# Side-chain swaps in a minibinder against a ribonuclease H-like protein

A tryptophan, its broad indole ring projecting from a helix, was the most distinctive residue of the site studied here. The target was a ribonuclease H-like protein from Pristiophorus japonicus, or possibly one domain of it, and the binder was a helical miniprotein of 86 residues.

Target sequence: MGDPHECHAQEWEDSPGNISEIPLEDPDLTLYVDGSRKYIQGTPPTGWAAVDGARNTVLSGGLDGGLSAQVAKLIALIEALQLAEGKWANIYTDSRYAFGVVHGYMTTWERWGFVTAGGEAIKHEGWIRLLLDAASKPAEAAVIKVKAYQKVVDDIQRGDEAADKAAQEVAQEAAVSSEVREESNNSTRPSAVFKLL

Starting binder sequence: SEEREELERRFLALAERFDRLEKAGRPEDEEEQKEILRQILEIAKTEEELKYYYSLAKERGFPHVEKFLKPVIPLAELERDFDAEQ

Predicted complex (target, then binder):
Amino acid sequence: MGDPHECHAQEWEDSPGNISEIPLEDPDLTLYVDGSRKYIQGTPPTGWAAVDGARNTVLSGGLDGGLSAQVAKLIALIEALQLAEGKWANIYTDSRYAFGVVHGYMTTWERWGFVTAGGEAIKHEGWIRLLLDAASKPAEAAVIKVKAYQKVVDDIQRGDEAADKAAQEVAQEAAVSSEVREESNNSTRPSAVFKLL
Amino acid sequence: SEEREELERRFLALAERFDRLEKAGRPEDEEEQKEILRQILEIAKTEEELKYYYSLAKERGFPHVEKFLKPVIPLAELERDFDAEQ
């Protein structure tokens, strides 16, 4: 019997072999990721989260208040990709930066060794290298940009909103609590993100 | 100006060389290709220069250099807009 995907949206010619812009049809895992920074006088706290299709928080973490919400969104994507190791995953982000890096930038930079002119490193190179490593973990993944003002896709909007809310709650908890460890009695897989921090 | 014309000649020579090496597809050429790209980035440092040389590569038919410069331009734009603190 034939193939059902004859007239699909365009794919990037240099997309990573296991990463797509288009949602997978039967994923093992669906995650919505976000990062948030609470704007308060002084050092604003930052948090990130990944929630599943039932809007349960699957992963989250507080960050040093010196990191921006955009970095937090990148961290959330990195952690979601690591969680999806060996699986087929759809991962939704509202970050234009993360989406652009994954689909249009990071494979080109990896191929050419992050080449630069002279002594300046590529901005955020450390985060991008972690993203490249994380992107190699899933068996197949889609990294999907959440579209603004799209009311027709209610489940995606609800997932994105839940991830935003979870990230905000973690940021507020990081601002109040001195302890960053969640589930401190369990040595979960160490995040490569902490090694950069 | 004469200096700009010299930089354009150097860019076009680099782009032609890179395109030929990429078409050949030999792994042993990758270090030379990286060096060519480094030199291109020394010519095209600013966002305005990147856009100019990206357009020049596209106009003159150097698709592999065009492909390399394409993501460099969006990254600069993304970094400038990175603090949409909203």

All structures, and the direction of every change in binding, came from computation and were not checked by experiment. In the starting model, binder helix 2 lay against target W112 and V115, while helix 4 reached target Y105, Y97 and R96. Each mutant was made from the current lead, initially the starting design, and compared with it. All swaps were in the binder.

1. F82Q replaced a helix 4 phenylalanine that rested against target Q70 and Y97. The swap was computed to be neutral and was not kept. The glutamine found no lasting partner, which suggested that the starting design depended little on this ring.

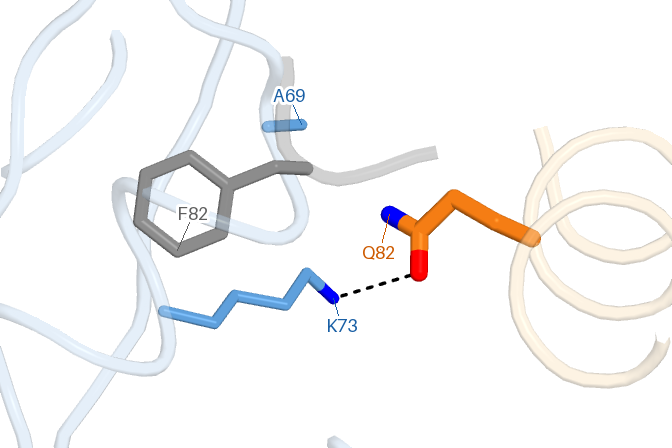
F82Q, with the old binder laid onto the new pose, the old side chain in gray, the new one in orange, and target A69 and K73 in blue. Dashes in these pictures mark polar contacts in a single prediction; some don't hold up in repeat predictions, and the text doesn't count them.

2. F82Y added a hydroxyl to the same ring beside target Q70 and Y97. Predicted binding was about the same, and the starting design remained the current lead. The tyrosine lay against target R96 in a shifted pose, and binder F68 lost touch with target V115, so the contacts appeared to be rearranged without net benefit.

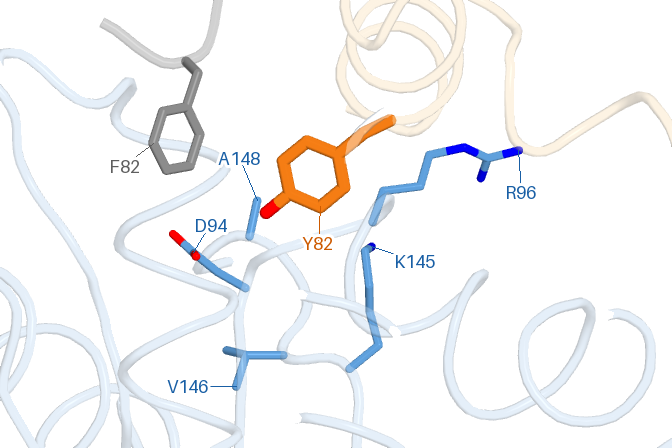
F82Y near target D94, R96 and K145, with the old binder laid onto the new pose.

3. K34R and E79Q were made together, replacing a helix 2 lysine that touched target W112 and a helix 4 glutamate that touched target K123. This mutant was a far better predicted binder and became the current lead. R34 reached both target W112 and V115, while Q79 hydrogen-bonded to the backbone of target A121 and K123 and nestled against I122, K123 and H124. The pose shifted: binder K45 formed a backbone hydrogen bond with target A121, and binder F68 and L78 met target T108 and G100, respectively, while some contacts with target A117, Y105 and Y97 were lost. Unlike a carboxylate, an amide can donate hydrogen bonds as well as accept them, which plausibly suited the exposed backbone of this target loop. Neither swap was tested alone, however, so the gain belonged to the pair.

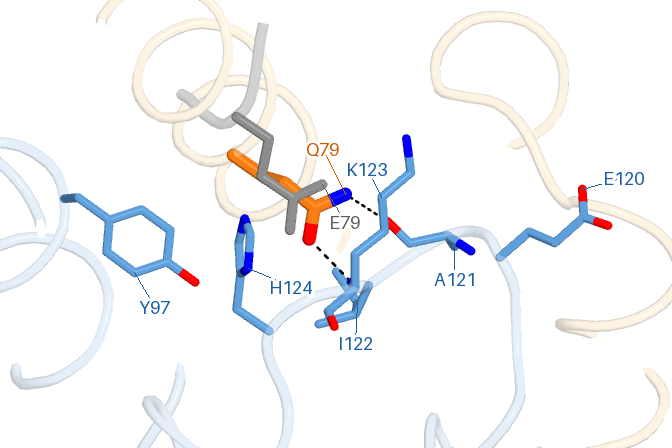
E79Q with target Y97 and the stretch from E120 to H124.

4. P74Q replaced a helix 4 proline that had no persistent contact with the target. The mutant outperformed the current lead in silico and took its place. Q74 only grazed target G104, which hardly explained the gain. Removing a proline may have let the helix form more regular backbone hydrogen bonds.

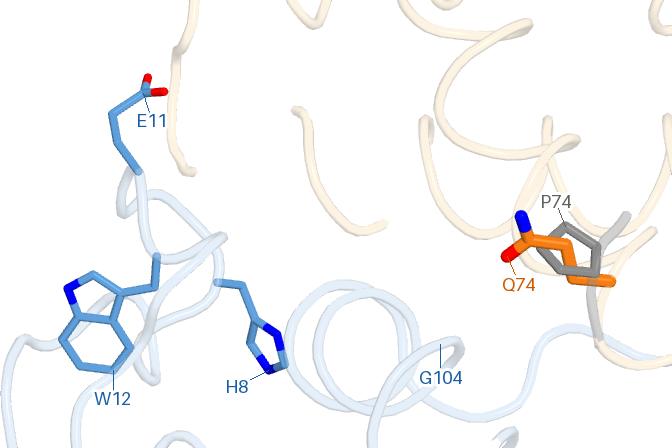
P74Q with target H8, E11, W12 and G104.

5. Q79F and F82A replaced the glutamine bonded to the backbone of target A121 and K123, and the phenylalanine that now touched target Q70, V71, L74, Y97 and H124. By the model, the mutant was far less likely to bind, and it was dropped. F79 lay against target Y97, K123 and H124 without the backbone bonds, A82 reached only target Q70, and binder D83 lost its hydrogen bond to target H124. The earlier tolerance at position 82 hinted that losing the amide mattered, but those mutants predated the pose change in mutant 3, and the two effects could not be separated.

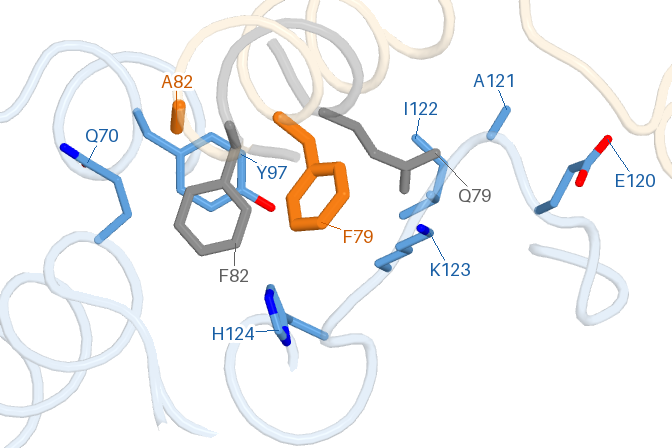
Q79F and F82A with target Q70, Y97 and the stretch from E120 to H124.

6. Q33M changed a helix 2 glutamine that leaned on target W112. The swap was expected neither to help nor to hurt, and it was left out. Methionine touched the same tryptophan, and binder E30 gained a salt bridge with target R111. A more hydrophobic side chain apparently added little at this spot.

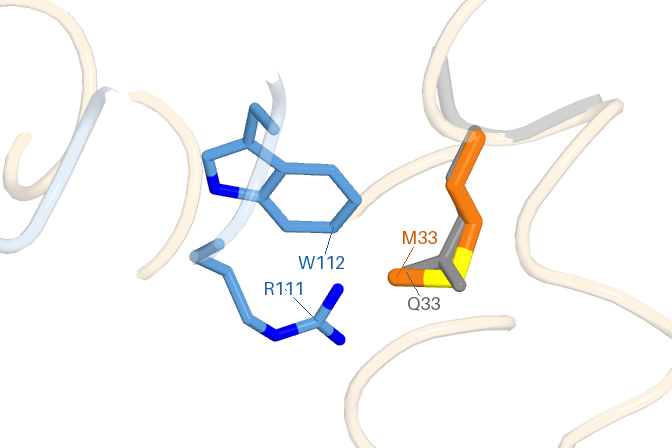
Q33M with target R111 and W112.

7. E47A shortened a helix 3 glutamate that only brushed target A121. In silico the mutant matched the current lead, which was retained. The alanine had no regular target contact, and the salt bridge from binder E30 to target R111 appeared again. The glutamate had probably contributed little.

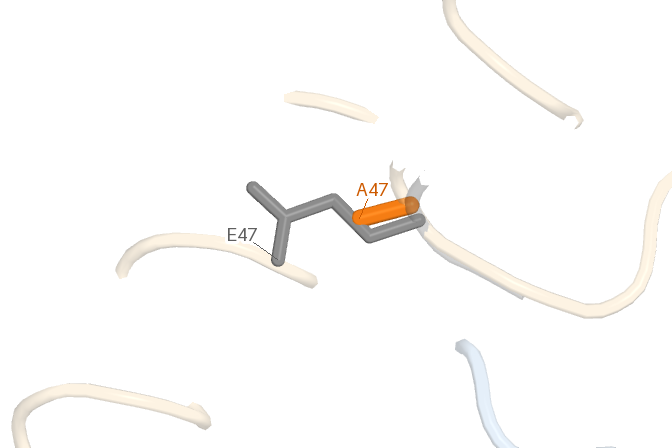
E47A, with no target residue close enough to be drawn.

8. E30S and P71Y were combined. The helix 2 glutamate had lightly touched target H5, R111 and W112, and the helix 4 proline had sat against target T108. The pair was computed to be strongly unfavorable and was discarded. S30 skimmed target W112, Y71 contacted target W12 and T108, and binder R34 gained a hydrogen bond to the backbone of target R111. These added contacts did not explain the loss. The compact proline may have fitted this surface better, although a cost from E30S could not be excluded.

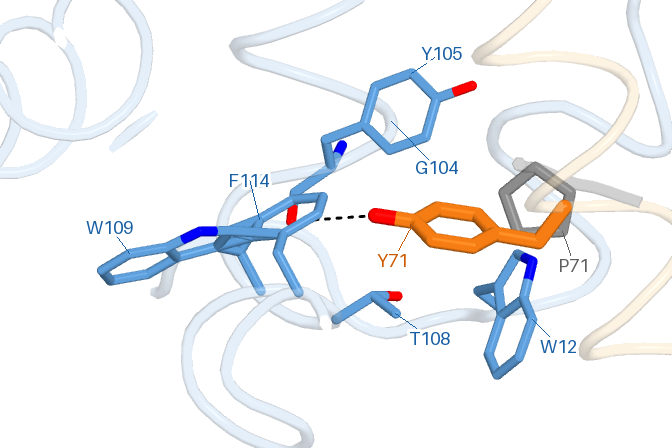
P71Y among target W12, G104, Y105, T108, W109 and F114.

9. E22S removed a helix 1 glutamate that formed a salt bridge with target R111. The mutant was about as good a predicted binder as the current lead and was not adopted. Serine made no lasting contact and binder R38 left target V115, but binder E30 paired with target R111, perhaps standing in for the missing charge.

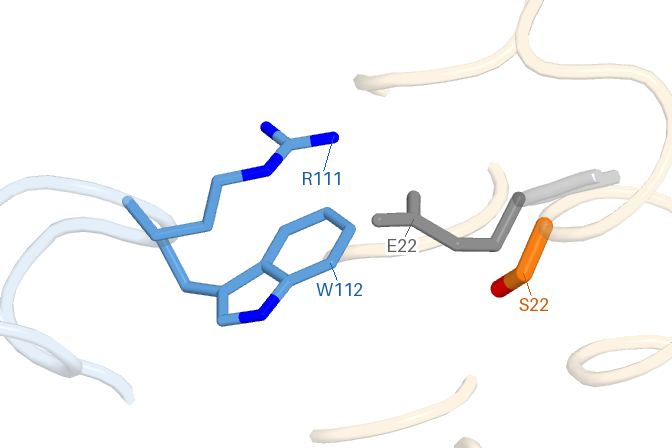
E22S with target R111 and W112.

10. L78I altered the branching of a helix 4 leucine lying against target R96, Y97 and G100. The model rated binding about equally likely, so leucine stayed. Isoleucine touched the same residues, and binder E30 again paired with target R111. The patch seemed to accept either aliphatic shape.

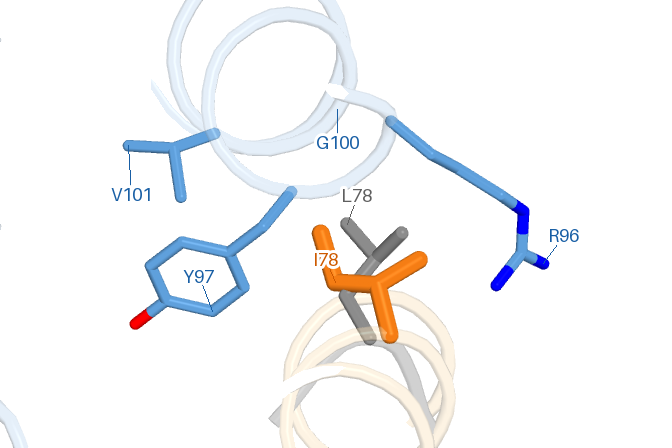
L78I with target R96, Y97, G100 and V101.

11. A13E placed a negative charge on helix 1, where the alanine had no sustained target contact. The swap was expected to help, and the mutant became the current lead. The glutamate also stayed clear of the target, so contacts offered no explanation. An indirect effect through the binder's charge or fold was possible.

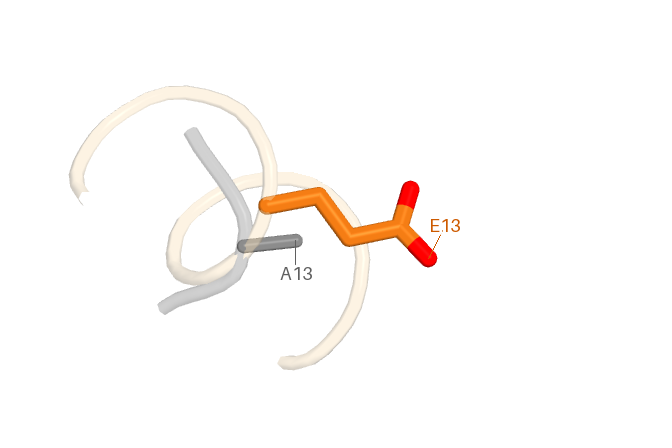
A13E, with no target residue near enough to be shown.

12. F68V replaced a helix 4 phenylalanine that spanned target T108, W112 and V115. The mutant underperformed in silico and was set aside. Valine scarcely reached target W112, and binder R34 lost target V115, although binder L75 picked up target V101. The smaller side chain probably left part of this hydrophobic surface uncovered.

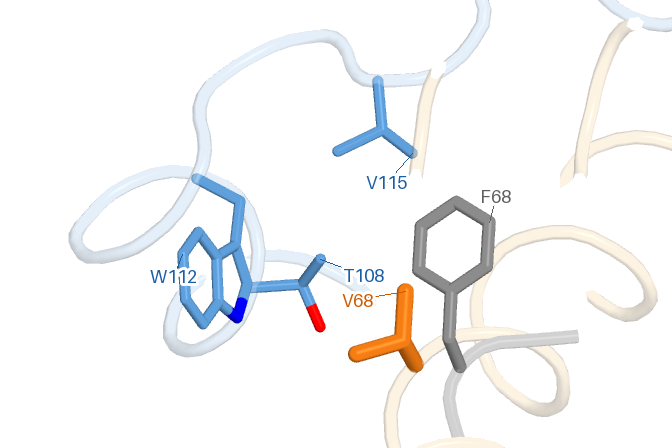
F68V with target T108, W112 and V115.

13. E66A removed a helix 4 glutamate that had no stable partner on the target. Its computed effect was neutral, and the current lead stood. Alanine likewise made no contact, consistent with a position outside the interface.

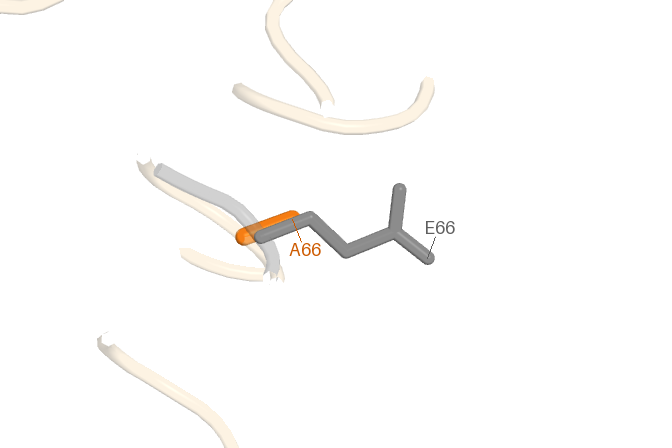
E66A, with no target residue within drawing distance.

14. D83Q exchanged the helix 4 aspartate that hydrogen-bonded to target H124 for a longer, neutral amide. The result was a poorer predicted binder, and aspartate was retained. Q83 made only glancing contact with the histidine, and binder Q79 no longer lay against it. The short carboxylate probably had the reach and charge to hold target H124 in place.

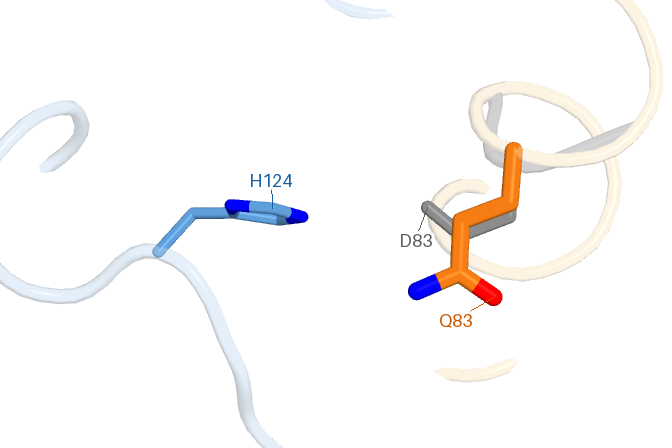
D83Q with target H124.

15. P71N replaced the helix 4 proline, which in the current lead was seated against target Y105 and T108. This swap was expected to hurt greatly and was not carried forward. Asparagine kept target Y105 but lost T108, and binder L50 parted from target A121. Together with mutant 8, this suggested that the small nonpolar ring of proline, or the backbone shape it imposed, suited this position.

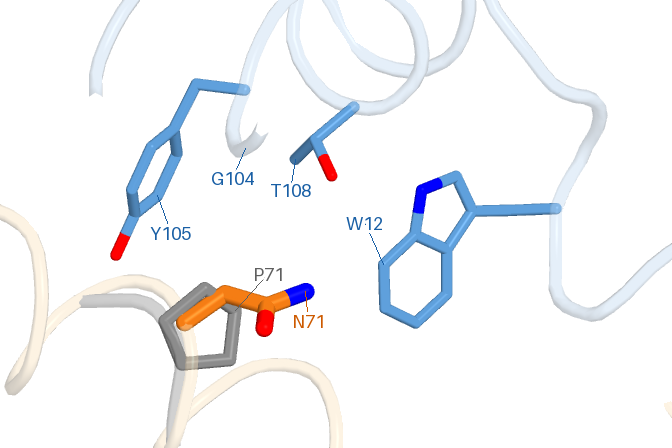
P71N with target W12, G104, Y105 and T108.

16. Q79N shortened the glutamine that bonded to the backbone of target A121 and K123 and lay along I122 to H124. The mutant performed on a par with the current lead in silico, and glutamine was kept. Asparagine preserved those backbone bonds and added hydrogen bonds to target Y97 and the backbone of target E120. Binder A76 and D83 gained contacts with target A121 and K123, respectively, whereas binder R34 and F68 lost target V115 and binder L50 lost target A121. Either amide seemed able to serve the loop, with the gains and losses perhaps cancelling.

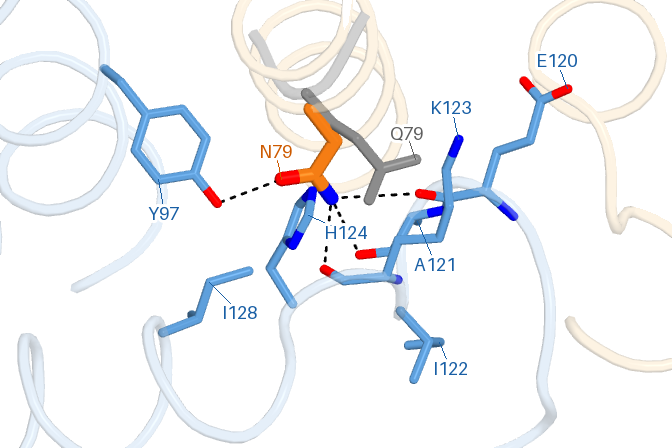
Q79N with target Y97, I128 and the stretch from E120 to H124.

17. L41H and K45Y were introduced together. The helix 2 leucine had touched target V115 and T116, and the lysine in the following loop had touched target E120 while pairing backbone to backbone with target A121. The combination was computed to be unfavorable and was rejected. H41 kept target V115 and hydrogen-bonded to the backbone of target T116, while Y45 bonded to the backbone of target G118 and G119. The pose shifted, and binder R34, L37 and R38 all lost target V115. The new polar bonds probably failed to repay that lost hydrophobic contact, though neither swap could be blamed alone.

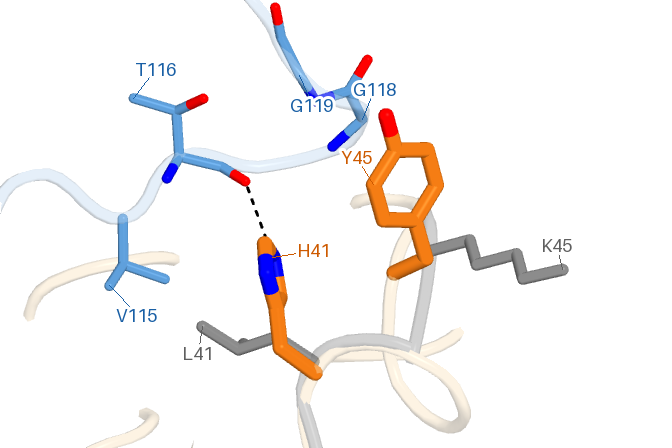
K45Y and L41H with target V115, T116, G118 and G119, the old binder laid onto the new pose.

The best design overall was mutant 11, which carried A13E, K34R, P74Q and E79Q. It was a far better predicted binder than the starting design, and its interface was modelled with confidence.

Final binder sequence: SEEREELERRFLELAERFDRLEKAGRPEDEEEQREILRQILEIAKTEEELKYYYSLAKERGFPHVEKFLKPVIQLAELQRDFDAEQ

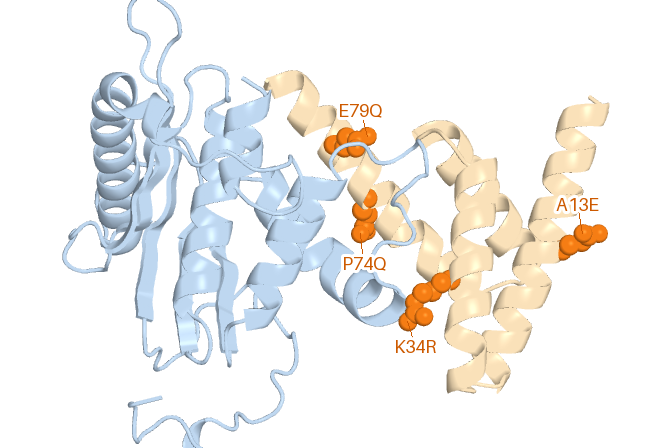
The whole final complex, with the target in pale blue, the binder in pale orange and the side chains that differ from the start as orange spheres.

The predictions favored a binder that covered target W112 and V115 with nonpolar surface. A large aromatic ring at binder position 68 did this, surrounded in the final model by L37, L41 and the long side chain of R34. Along helix 4, the predictions favored proline at 71 against target Y105 and T108, and accepted leucine or isoleucine at 78 against target Y97 and G100.

At the target loop from E120 to H124, the favored designs supplied hydrogen-bond partners: an amide at binder position 79, aspartate at 83 and the backbone of residue 45. Glutamine at 74 and glutamate at 13 were also preferred despite little or no contact, whereas the swaps at 22, 33, 47 and 66 made little difference. By the model, the changes to avoid were shrinking F68, replacing P71, exchanging D83 for glutamine, removing the amide at 79 together with the ring at 82, and the paired swaps at 41 and 45 that loosened the contact of helix 2 with target V115.